The target was the secretion system C-terminal sorting domain-containing protein from a Saprospirales bacterium.

Target sequence: MQNTPNPFNEFTVISFNLPKAMNATLTVYDVNGKTLKTISSTYDEGINNIRLNDSELGASGILYYQLQAGNFTANRKMVVFN

Starting nanobody, numbered sequentially along the chain: QVQLQESGGGLVQAGSSLRLACAATGSNFRSYNMGWYRQAPGKQRGMVAIIFSRGGPVYADSVKGRFTISRDNAKNTVYLQMNSLKPEDTATYYCHARLDTPDGSDDDEDSYWGQGTQVTVSS

This is the structural model for those sequences.
Amino acid sequence: MQNTPNPFNEFTVISFNLPKAMNATLTVYDVNGKTLKTISSTYDEGINNIRLNDSELGASGILYYQLQAGNFTANRKMVVFN
Amino acid sequence: QVQLQESGGGLVQAGSSLRLACAATGSNFRSYNMGWYRQAPGKQRGMVAIIFSRGGPVYADSVKGRFTISRDNAKNTVYLQMNSLKPEDTATYYCHARLDTPDGSDDDEDSYWGQGTQVTVSS
Repeated sequence: MQNTPNPFNEFTVISFNLPKAMNATLTVYDVNGKTLKTISSTYDEGINNIRLNDSELGASGILYYQLQAGNFTANRKMVVFN
Repeated sequence: QVQLQESGGGLVQAGSSLRLACAATGSNFRSYNMGWYRQAPGKQRGMVAIIFSRGGPVYADSVKGRFTISRDNAKNTVYLQMNSLKPEDTATYYCHARLDTPDGSDDDEDSYWGQGTQVTVSS
């Protein structure tokens, strides 16, 4: 099997699990505290995925995101390679 | 406009604790992401901790478990509790405020820095 470069779009997938269908807001930040992206929508109960293209973020390296849904909040570090 | 004044720095021995405070003037403190950054001589300024206007904090890996950032919106003040200090924590510590906009699309620069407070940790 020869090596063939795989031409995928660069993106990050953020997965989260909701206890019921509800609104959730995803906010992405850089290390300077700048908000890079905010996505707010209604999502189904169970496992959900949000796709973020690297071009939408306009940044690379260490980023942080916050997911907020009702009274639930999660903060995570992510690393974006460009 | 926001002005920031840091306090609480000093000279301490390794293993000691210090608490930095940053008092902000101006309105709308609650809408700012607040952070602590540090710069040692000959090094670039680096993030230590950020506490977001609507969320919990994030930390540099080198300080996790030892430092705690907190904010008091009633006093327009952000704090950095620094425990188990090491000589490597020696730096000028700067307070930073950046207005939290939903996607960063409507404002080029709404960010403010304090003048810094020196923390020196001797062995």

All structures were computed rather than measured, so every effect on binding is a prediction.

## Mutant 1: positions 53, 54 and 100

With alanine in place of Ser53, glutamine in place of Arg54 and serine in place of Asp100, the nanobody was predicted to bind worse than the starting design, which stayed the template. In CDR2, Ser53 had made no lasting contact and Arg54 had grazed the target's Gln66 and Gln68. Asp100, in CDR3, had hydrogen-bonded to the target's Thr35. The mutant's placement was too uncertain to show what changed.

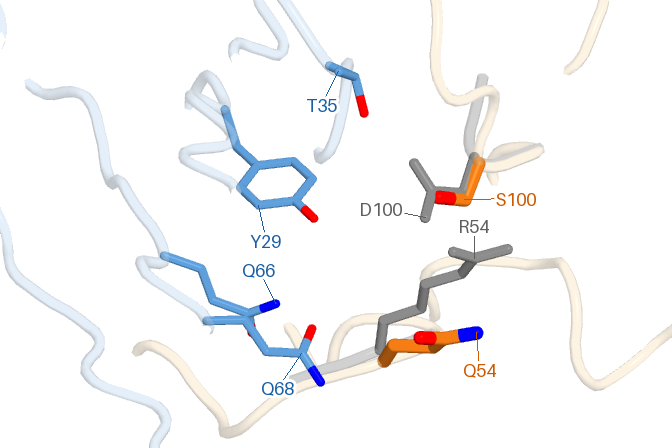
Replacements at 54 and 100, laid onto the template's pose near target Tyr29, Thr35, Gln66 and Gln68, with old side chains gray, new ones orange and target residues blue. Each close-up shows one of several predicted models, with close polar atoms joined by dashes; some don't hold up in repeat predictions, and the text doesn't count them.

## Mutant 2: position 54

Glutamine in place of Arg54, on its own, was expected to reduce affinity. It shortened the side chain and removed a positive charge. No reliable pose emerged, and arginine's marginal contacts did not explain the loss.

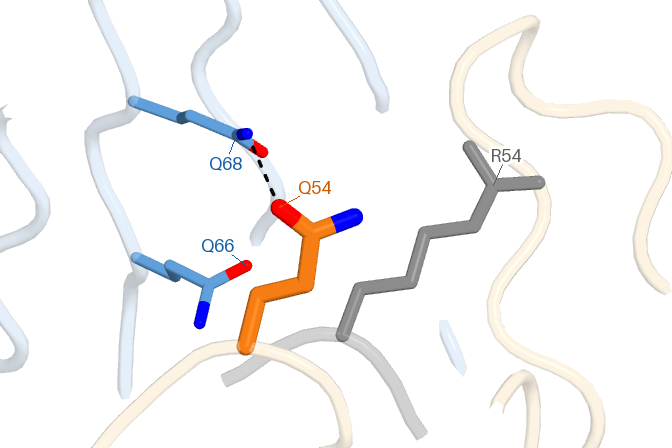
Glutamine in place of Arg54, with target Gln66 and Gln68.

## Mutant 3: positions 54, 57 and 104

Glutamine in place of Arg54, glycine in place of Pro57 and histidine in place of Gly104 came out about level in the prediction, and the template was kept. Pro57, in CDR2, had no stable target contact, while Gly104, in CDR3, had formed a main-chain hydrogen bond with the target's Thr35. The added replacements seemed to offset the glutamine's cost, though the pose was uncertain.

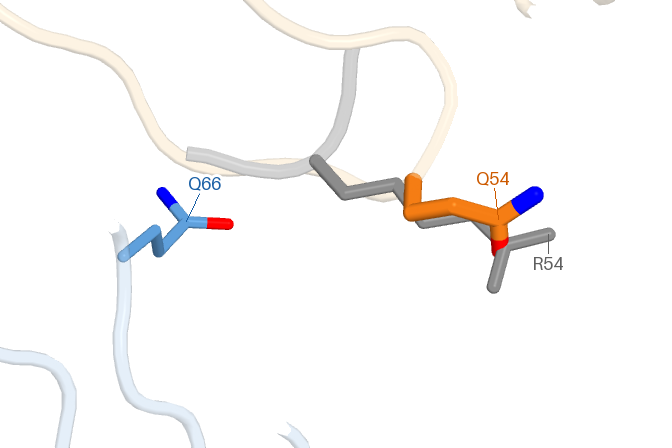
Glutamine in place of Arg54, with target Gln66.

## Mutant 4: positions 50, 54 and 102

Leucine in place of Ile50, phenylalanine in place of Arg54 and alanine in place of Pro102 were together expected to hurt binding. Ile50, in CDR2, had rested against Val31 and Gly33 of a target loop, and the backbone of Pro102, in CDR3, had hydrogen-bonded to the target's Thr38. Leucine's different branching or alanine's flexibility might have disturbed these contacts, but no dependable pose showed it.

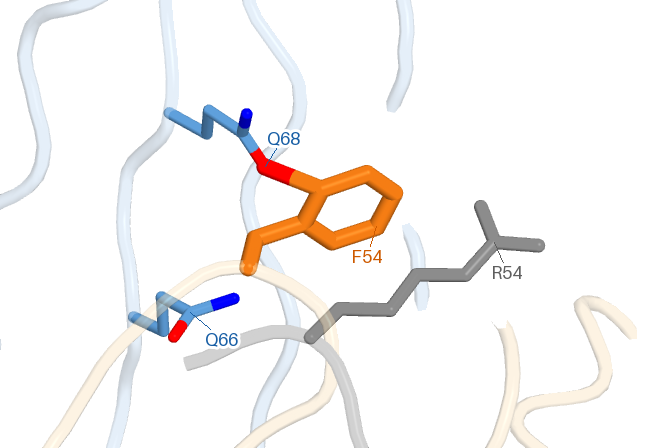
Phenylalanine in place of Arg54, with target Gln66 and Gln68.

## Mutant 5: positions 52, 54 and 98

A mutant carrying tryptophan in place of Phe52, asparagine in place of Arg54 and tyrosine in place of Arg98 was less likely to bind, by the model. Phe52, in CDR2, had leaned on the target's Tyr29. Arg98, in CDR3, had hydrogen-bonded to the backbone of the target's Asn32 and lain along Gly33 and Lys34. The bulky new rings may have fitted poorly, although the pose was unresolved.

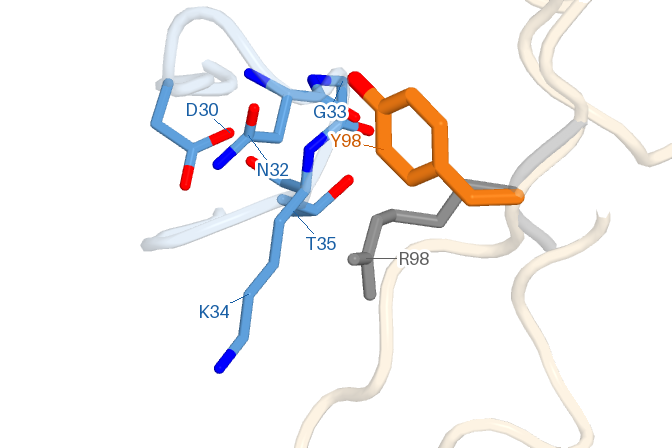
Tyrosine in place of Arg98, laid onto the template's pose near target Asn32, Gly33 and Lys34.

## Mutant 6: position 102

Glutamine in place of Pro102 left predicted binding about the same and was not adopted. Proline had bonded to the target's Thr38 through its backbone, which glutamine could in principle also do. The mutant could not be placed well enough to check.

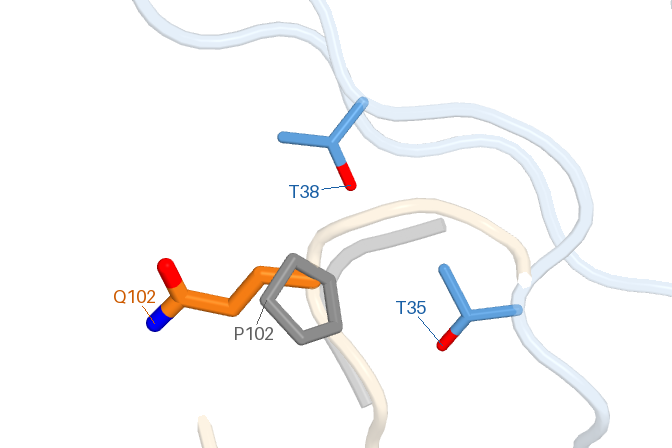
Glutamine in place of Pro102, with target Thr35 and Thr38.

## Mutant 7: positions 33, 58 and 102

Histidine in place of Asn33, isoleucine in place of Val58 and alanine in place of Pro102 came out behind in the prediction. The binder's Asn33, in CDR1, had hydrogen-bonded to the backbone of the target's Gly33, and Val58, in CDR2, had touched the target's Tyr64. A ring may not have reproduced the small amide's bond, but with no clear pose the cause stayed open.

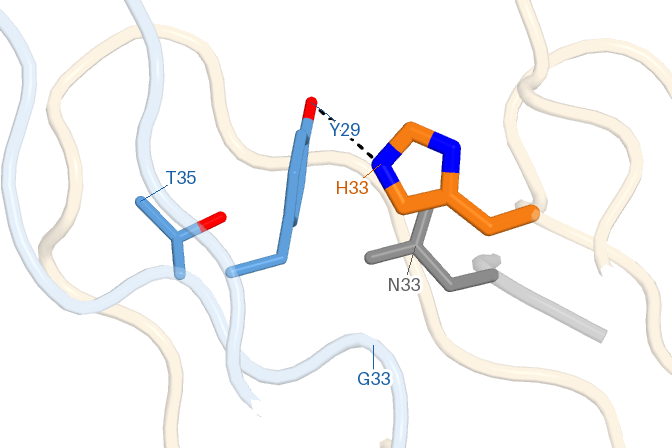
Histidine in place of Asn33, with target Tyr29, Gly33 and Thr35.

## Mutant 8: positions 52, 54 and 58

With leucine in place of Phe52, glutamine in place of Arg54 and methionine in place of Val58, the nanobody was predicted to bind better and became the template. Leu52 kept the contact with the target's Tyr29 and added Thr27 and Gln66. Met58 reached beyond the target's Tyr64 to Tyr29 and Asn75, while Gln54 had no regular partner. Flexible hydrophobic side chains probably followed the surface of these strands more closely.

The binder also gained hydrogen bonds from Asn33 to Thr35, and from the backbones of Gly56 and Pro57 to Gln66 and Asn75, respectively. It gave up its Met47 contact with Tyr64, its Asp61 salt bridge with Lys77 and its Arg98 bond to Asn32.

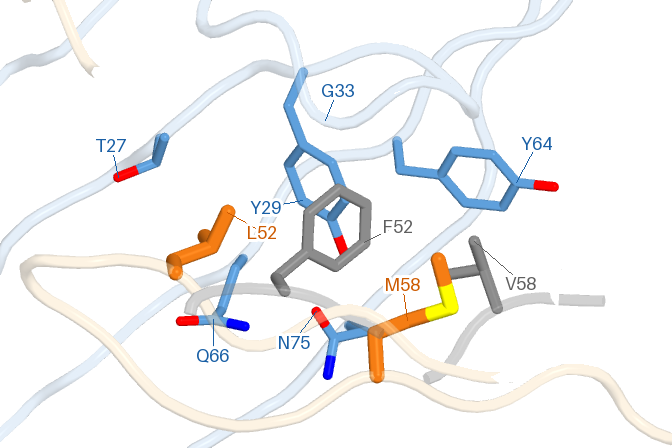
Leucine in place of Phe52 and methionine in place of Val58, with target Thr27, Tyr29, Tyr64, Gln66 and Asn75.

## Mutant 9: position 57

Glycine in place of Pro57 was expected to enhance affinity, and it was carried forward. Proline's backbone bond to the target's Asn75 gave way to glancing contacts, but the binder's Gln54 now hydrogen-bonded to the target's Thr27 and Gln66. Framework Met47 shifted from the target's Val31 back to Tyr64, while the binder's Leu52 lost Thr27 and Gly56 lost its bond to Gln66. Glycine's backbone freedom plausibly let CDR2 bring the glutamine to its polar partners.

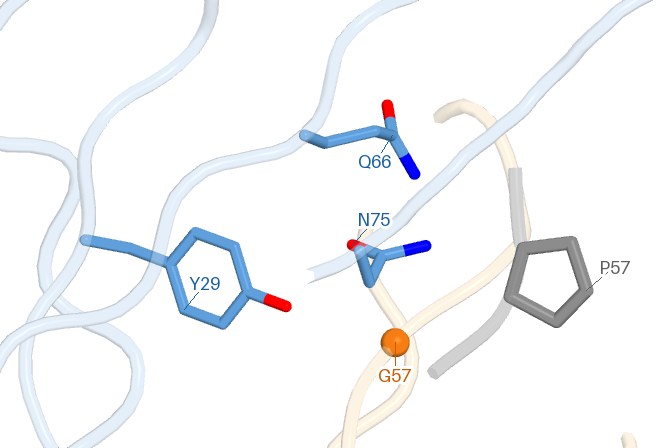
Glycine in place of Pro57, with target Tyr29, Gln66 and Asn75.

## Mutant 10: positions 52, 58 and 104

Phenylalanine in place of Leu52, valine in place of Met58 and serine in place of Gly104 came out far behind in the prediction. Phe52 met the target's Tyr29 and Asn75 but lost Gln66. Val58 reached only Tyr64, whereas methionine had also covered Tyr29, Asn75 and Arg76. Ser104, like the glycine by this stage, only skimmed the target. The binder's Asn33 lost its bond to Thr35, Gln54 its bond to Thr27, and Ile50 its contact with Tyr29. Poorer packing across the strands probably loosened these neighbors.

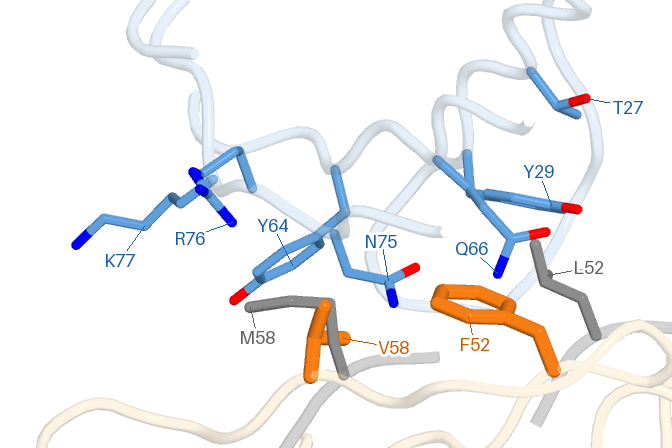
Valine in place of Met58 and phenylalanine in place of Leu52, with target Tyr29, Tyr64, Gln66, Asn75 and Arg76.

## Mutant 11: positions 52, 54 and 57

Valine in place of Leu52, alanine in place of Gln54 and arginine in place of Gly57 made binding much less likely, by the model. No trustworthy pose was found. Alanine could not supply glutamine's bonds to the target's Thr27 and Gln66, and valine may have been too short to span Tyr29 and Gln66.

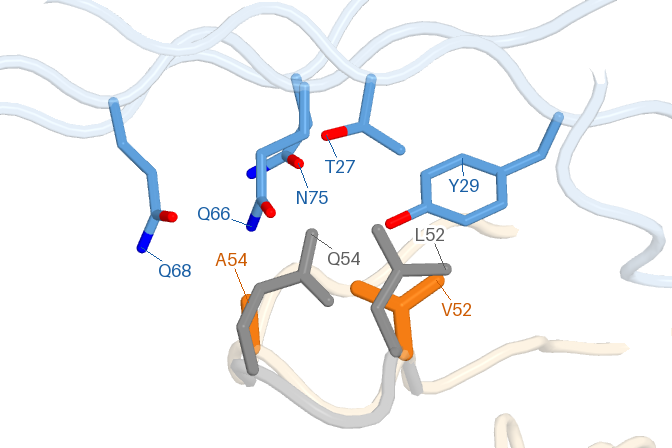
Valine in place of Leu52 and alanine in place of Gln54, with target Thr27, Tyr29 and Gln66.

## Mutant 12: positions 50, 52 and 55

The combination of alanine in place of Ile50, threonine in place of Leu52 and arginine in place of Gly55 was predicted to bind far worse. Ile50 and Leu52 had both pressed against the target's Tyr29, and the backbone of Gly55, in CDR2, had hydrogen-bonded to the target's Gln66. Smaller side chains presumably left the tyrosine less covered, though the pose remained uncertain.

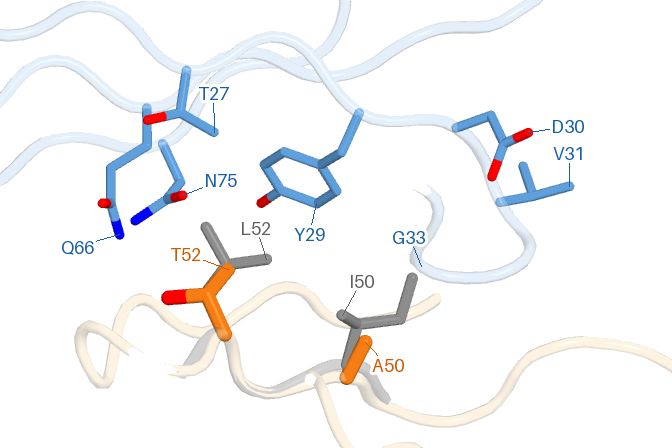
Alanine in place of Ile50 and threonine in place of Leu52, laid onto the template's pose near target Tyr29, Val31 and Gln66.

## Mutant 13: positions 33, 57 and 100

Serine in place of Asn33, isoleucine in place of Gly57 and glutamate in place of Asp100 were expected to reduce affinity sharply. The binder's Asn33 had bridged the target's Gly33 and Thr35, and Asp100 had also bonded to Thr35. The mutant had no settled pose, but altered side-chain lengths could have broken these bonds, and isoleucine could have stiffened CDR2.

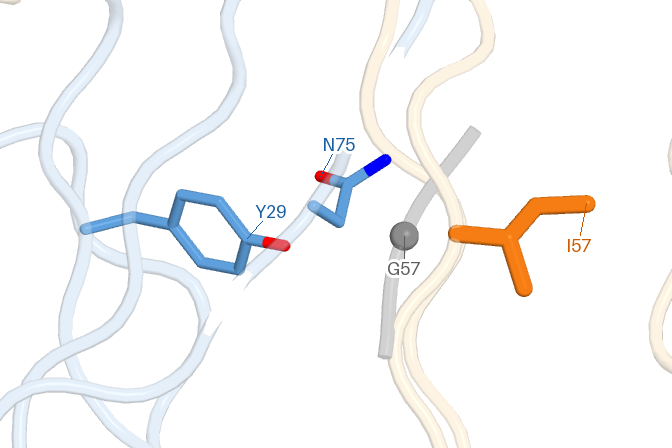
Isoleucine in place of Gly57, laid onto the template's pose near target Tyr29 and Asn75.

## Mutant 14: positions 28, 100 and 104

Glycine in place of Asn28, serine in place of Asp100 and histidine in place of Gly104 came out ahead in the prediction, giving a new template. Position 28, in CDR1, made no steady contact before or after, and His104 lost glycine's faint contacts. Ser100 kept a hydrogen bond to the target's Thr35, now through the backbone. The binder's Pro102 exchanged its backbone bonds to Thr38 for packing against Thr35. CDR3 seemed to have resettled, but no single replacement could be credited.

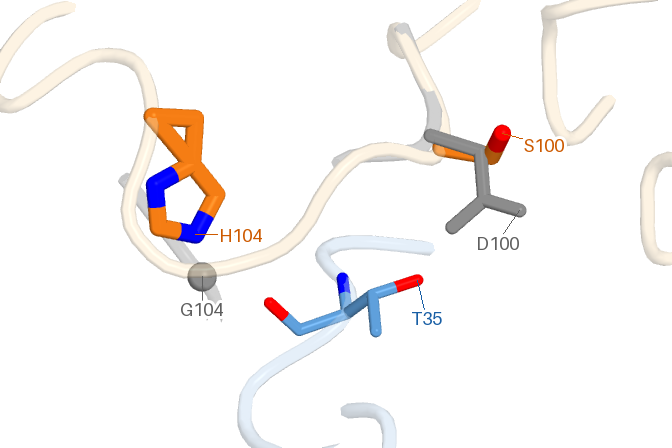
Histidine in place of Gly104 and serine in place of Asp100, with the old binder laid onto the new pose near target Thr35.

## Mutant 15: position 57

Proline in place of Gly57 was expected to hurt binding. The contact changes of mutant 9 ran in reverse: proline regained its backbone bond to the target's Asn75, and the binder's Gln54 lost its bonds to Thr27 and Gln66. This supported the inference that a rigid residue here kept the glutamine from its partners.

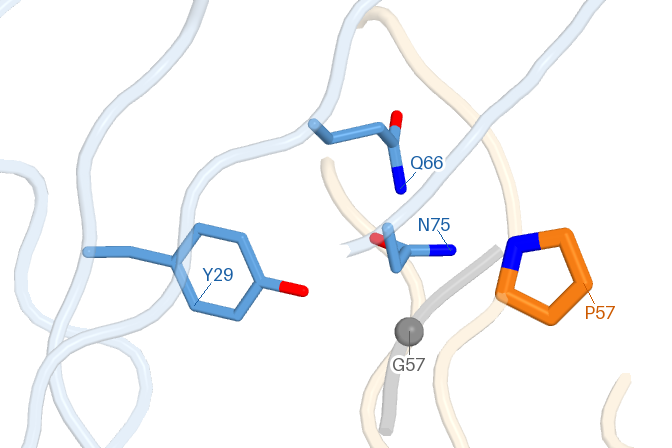
Proline in place of Gly57, with target Tyr29, Gln66 and Asn75.

## Mutant 16: positions 52, 56 and 57

With isoleucine in place of Leu52, phenylalanine in place of Gly56 and asparagine in place of Gly57, the nanobody was far less likely to bind, by the model. Both CDR2 glycines had brushed the target's Gln66 and Asn75, with Leu52 against Tyr29 and Gln66. Added side chains may have crowded or reshaped the loop, although no firm pose confirmed this.

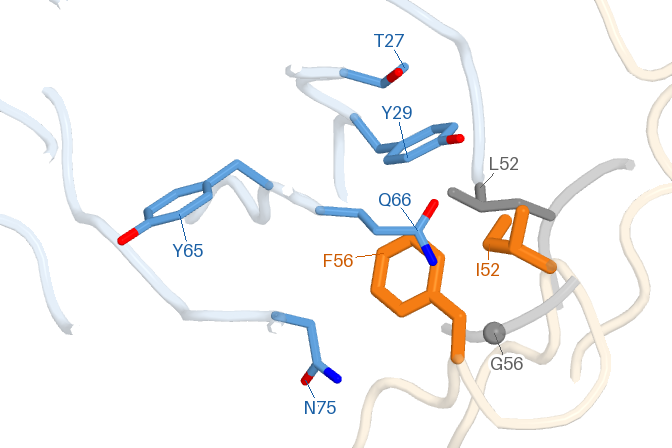
Phenylalanine in place of Gly56 and isoleucine in place of Leu52, with target Tyr29, Gln66 and Asn75.

## Mutant 17: positions 50, 57 and 102

A large predicted loss of affinity followed lysine in place of Ile50, leucine in place of Gly57 and lysine in place of Pro102. Ile50 had nestled against the target's Tyr29 and Val31, and Pro102 against Thr35. The pose was unresolved, but charges probably suited these packing sites poorly, especially near the target's own Lys34 and Lys37.

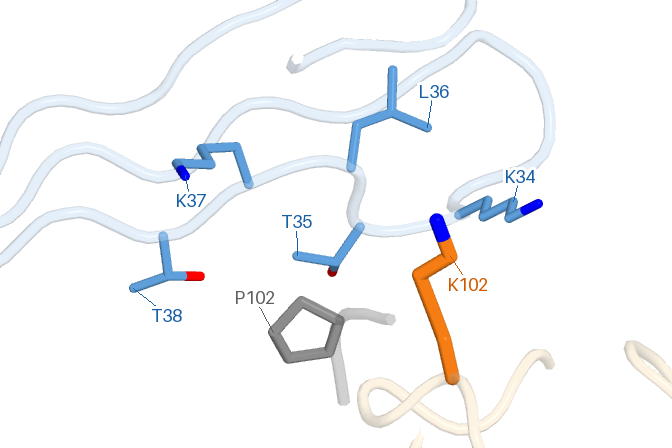
Lysine in place of Pro102, laid onto the template's pose near target Lys34, Thr35 and Lys37.

## Mutant 18: positions 50, 56 and 105

Leucine in place of Ile50, glutamine in place of Gly56 and aspartate in place of Ser105 were predicted to bind much worse together. Ser105, in CDR3, had lightly touched the target's Lys34, so a negative charge there was chemically reasonable. Any benefit may have been outweighed by altered packing at 50 or lost flexibility at 56, but the uncertain pose could not separate them.

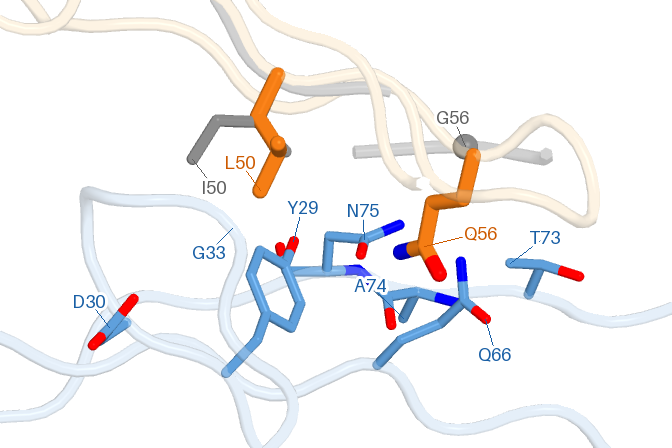
Leucine in place of Ile50 and glutamine in place of Gly56, laid onto the template's pose near target Tyr29, Gln66 and Asn75.

## The resulting design

Mutant 14 was the best overall. It had a confidently modeled interface and was predicted to bind far better than the starting nanobody. Its new residues were Gly28, Leu52, Gln54, Gly57, Met58, Ser100 and His104.

Final sequence: QVQLQESGGGLVQAGSSLRLACAATGSGFRSYNMGWYRQAPGKQRGMVAIILSQGGGMYADSVKGRFTISRDNAKNTVYLQMNSLKPEDTATYYCHARLSTPDHSDDDEDSYWGQGTQVTVSS

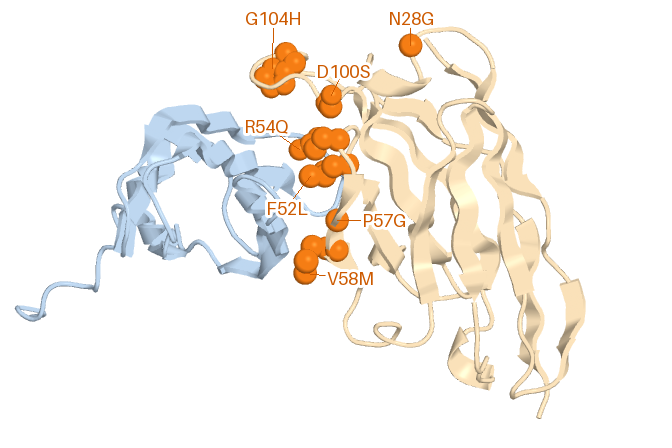
The final complex, with the target pale blue, the binder pale orange and side chains that differ from the start as orange spheres.

The predictions favored aliphatic side chains around the target's Tyr29: Ile50, Leu52 and a long, flexible Met58 that also reached Tyr64, Asn75 and Arg76. They favored an amide at binder position 54 for the target's Thr27 and Gln66, with glycine rather than proline at 57.

On the target's loop, the favored binder offered hydrogen bonds from Asn33 to Gly33 and Thr35, from framework Tyr37 to Val31, and from Ser100 to Thr35. Its Pro102 lay against Thr35, and its Arg98 along Gly33 and Lys34 despite the like charge. On the strands, framework Met47 touched Tyr64 and Asp61 again formed a salt bridge with Lys77.

The predictions disfavored mutants that shrank or charged the packing residues, or put side chains on the glycines at 55 to 57. Apart from proline at 57, those replacements came only in groups, so their individual costs remained uncertain.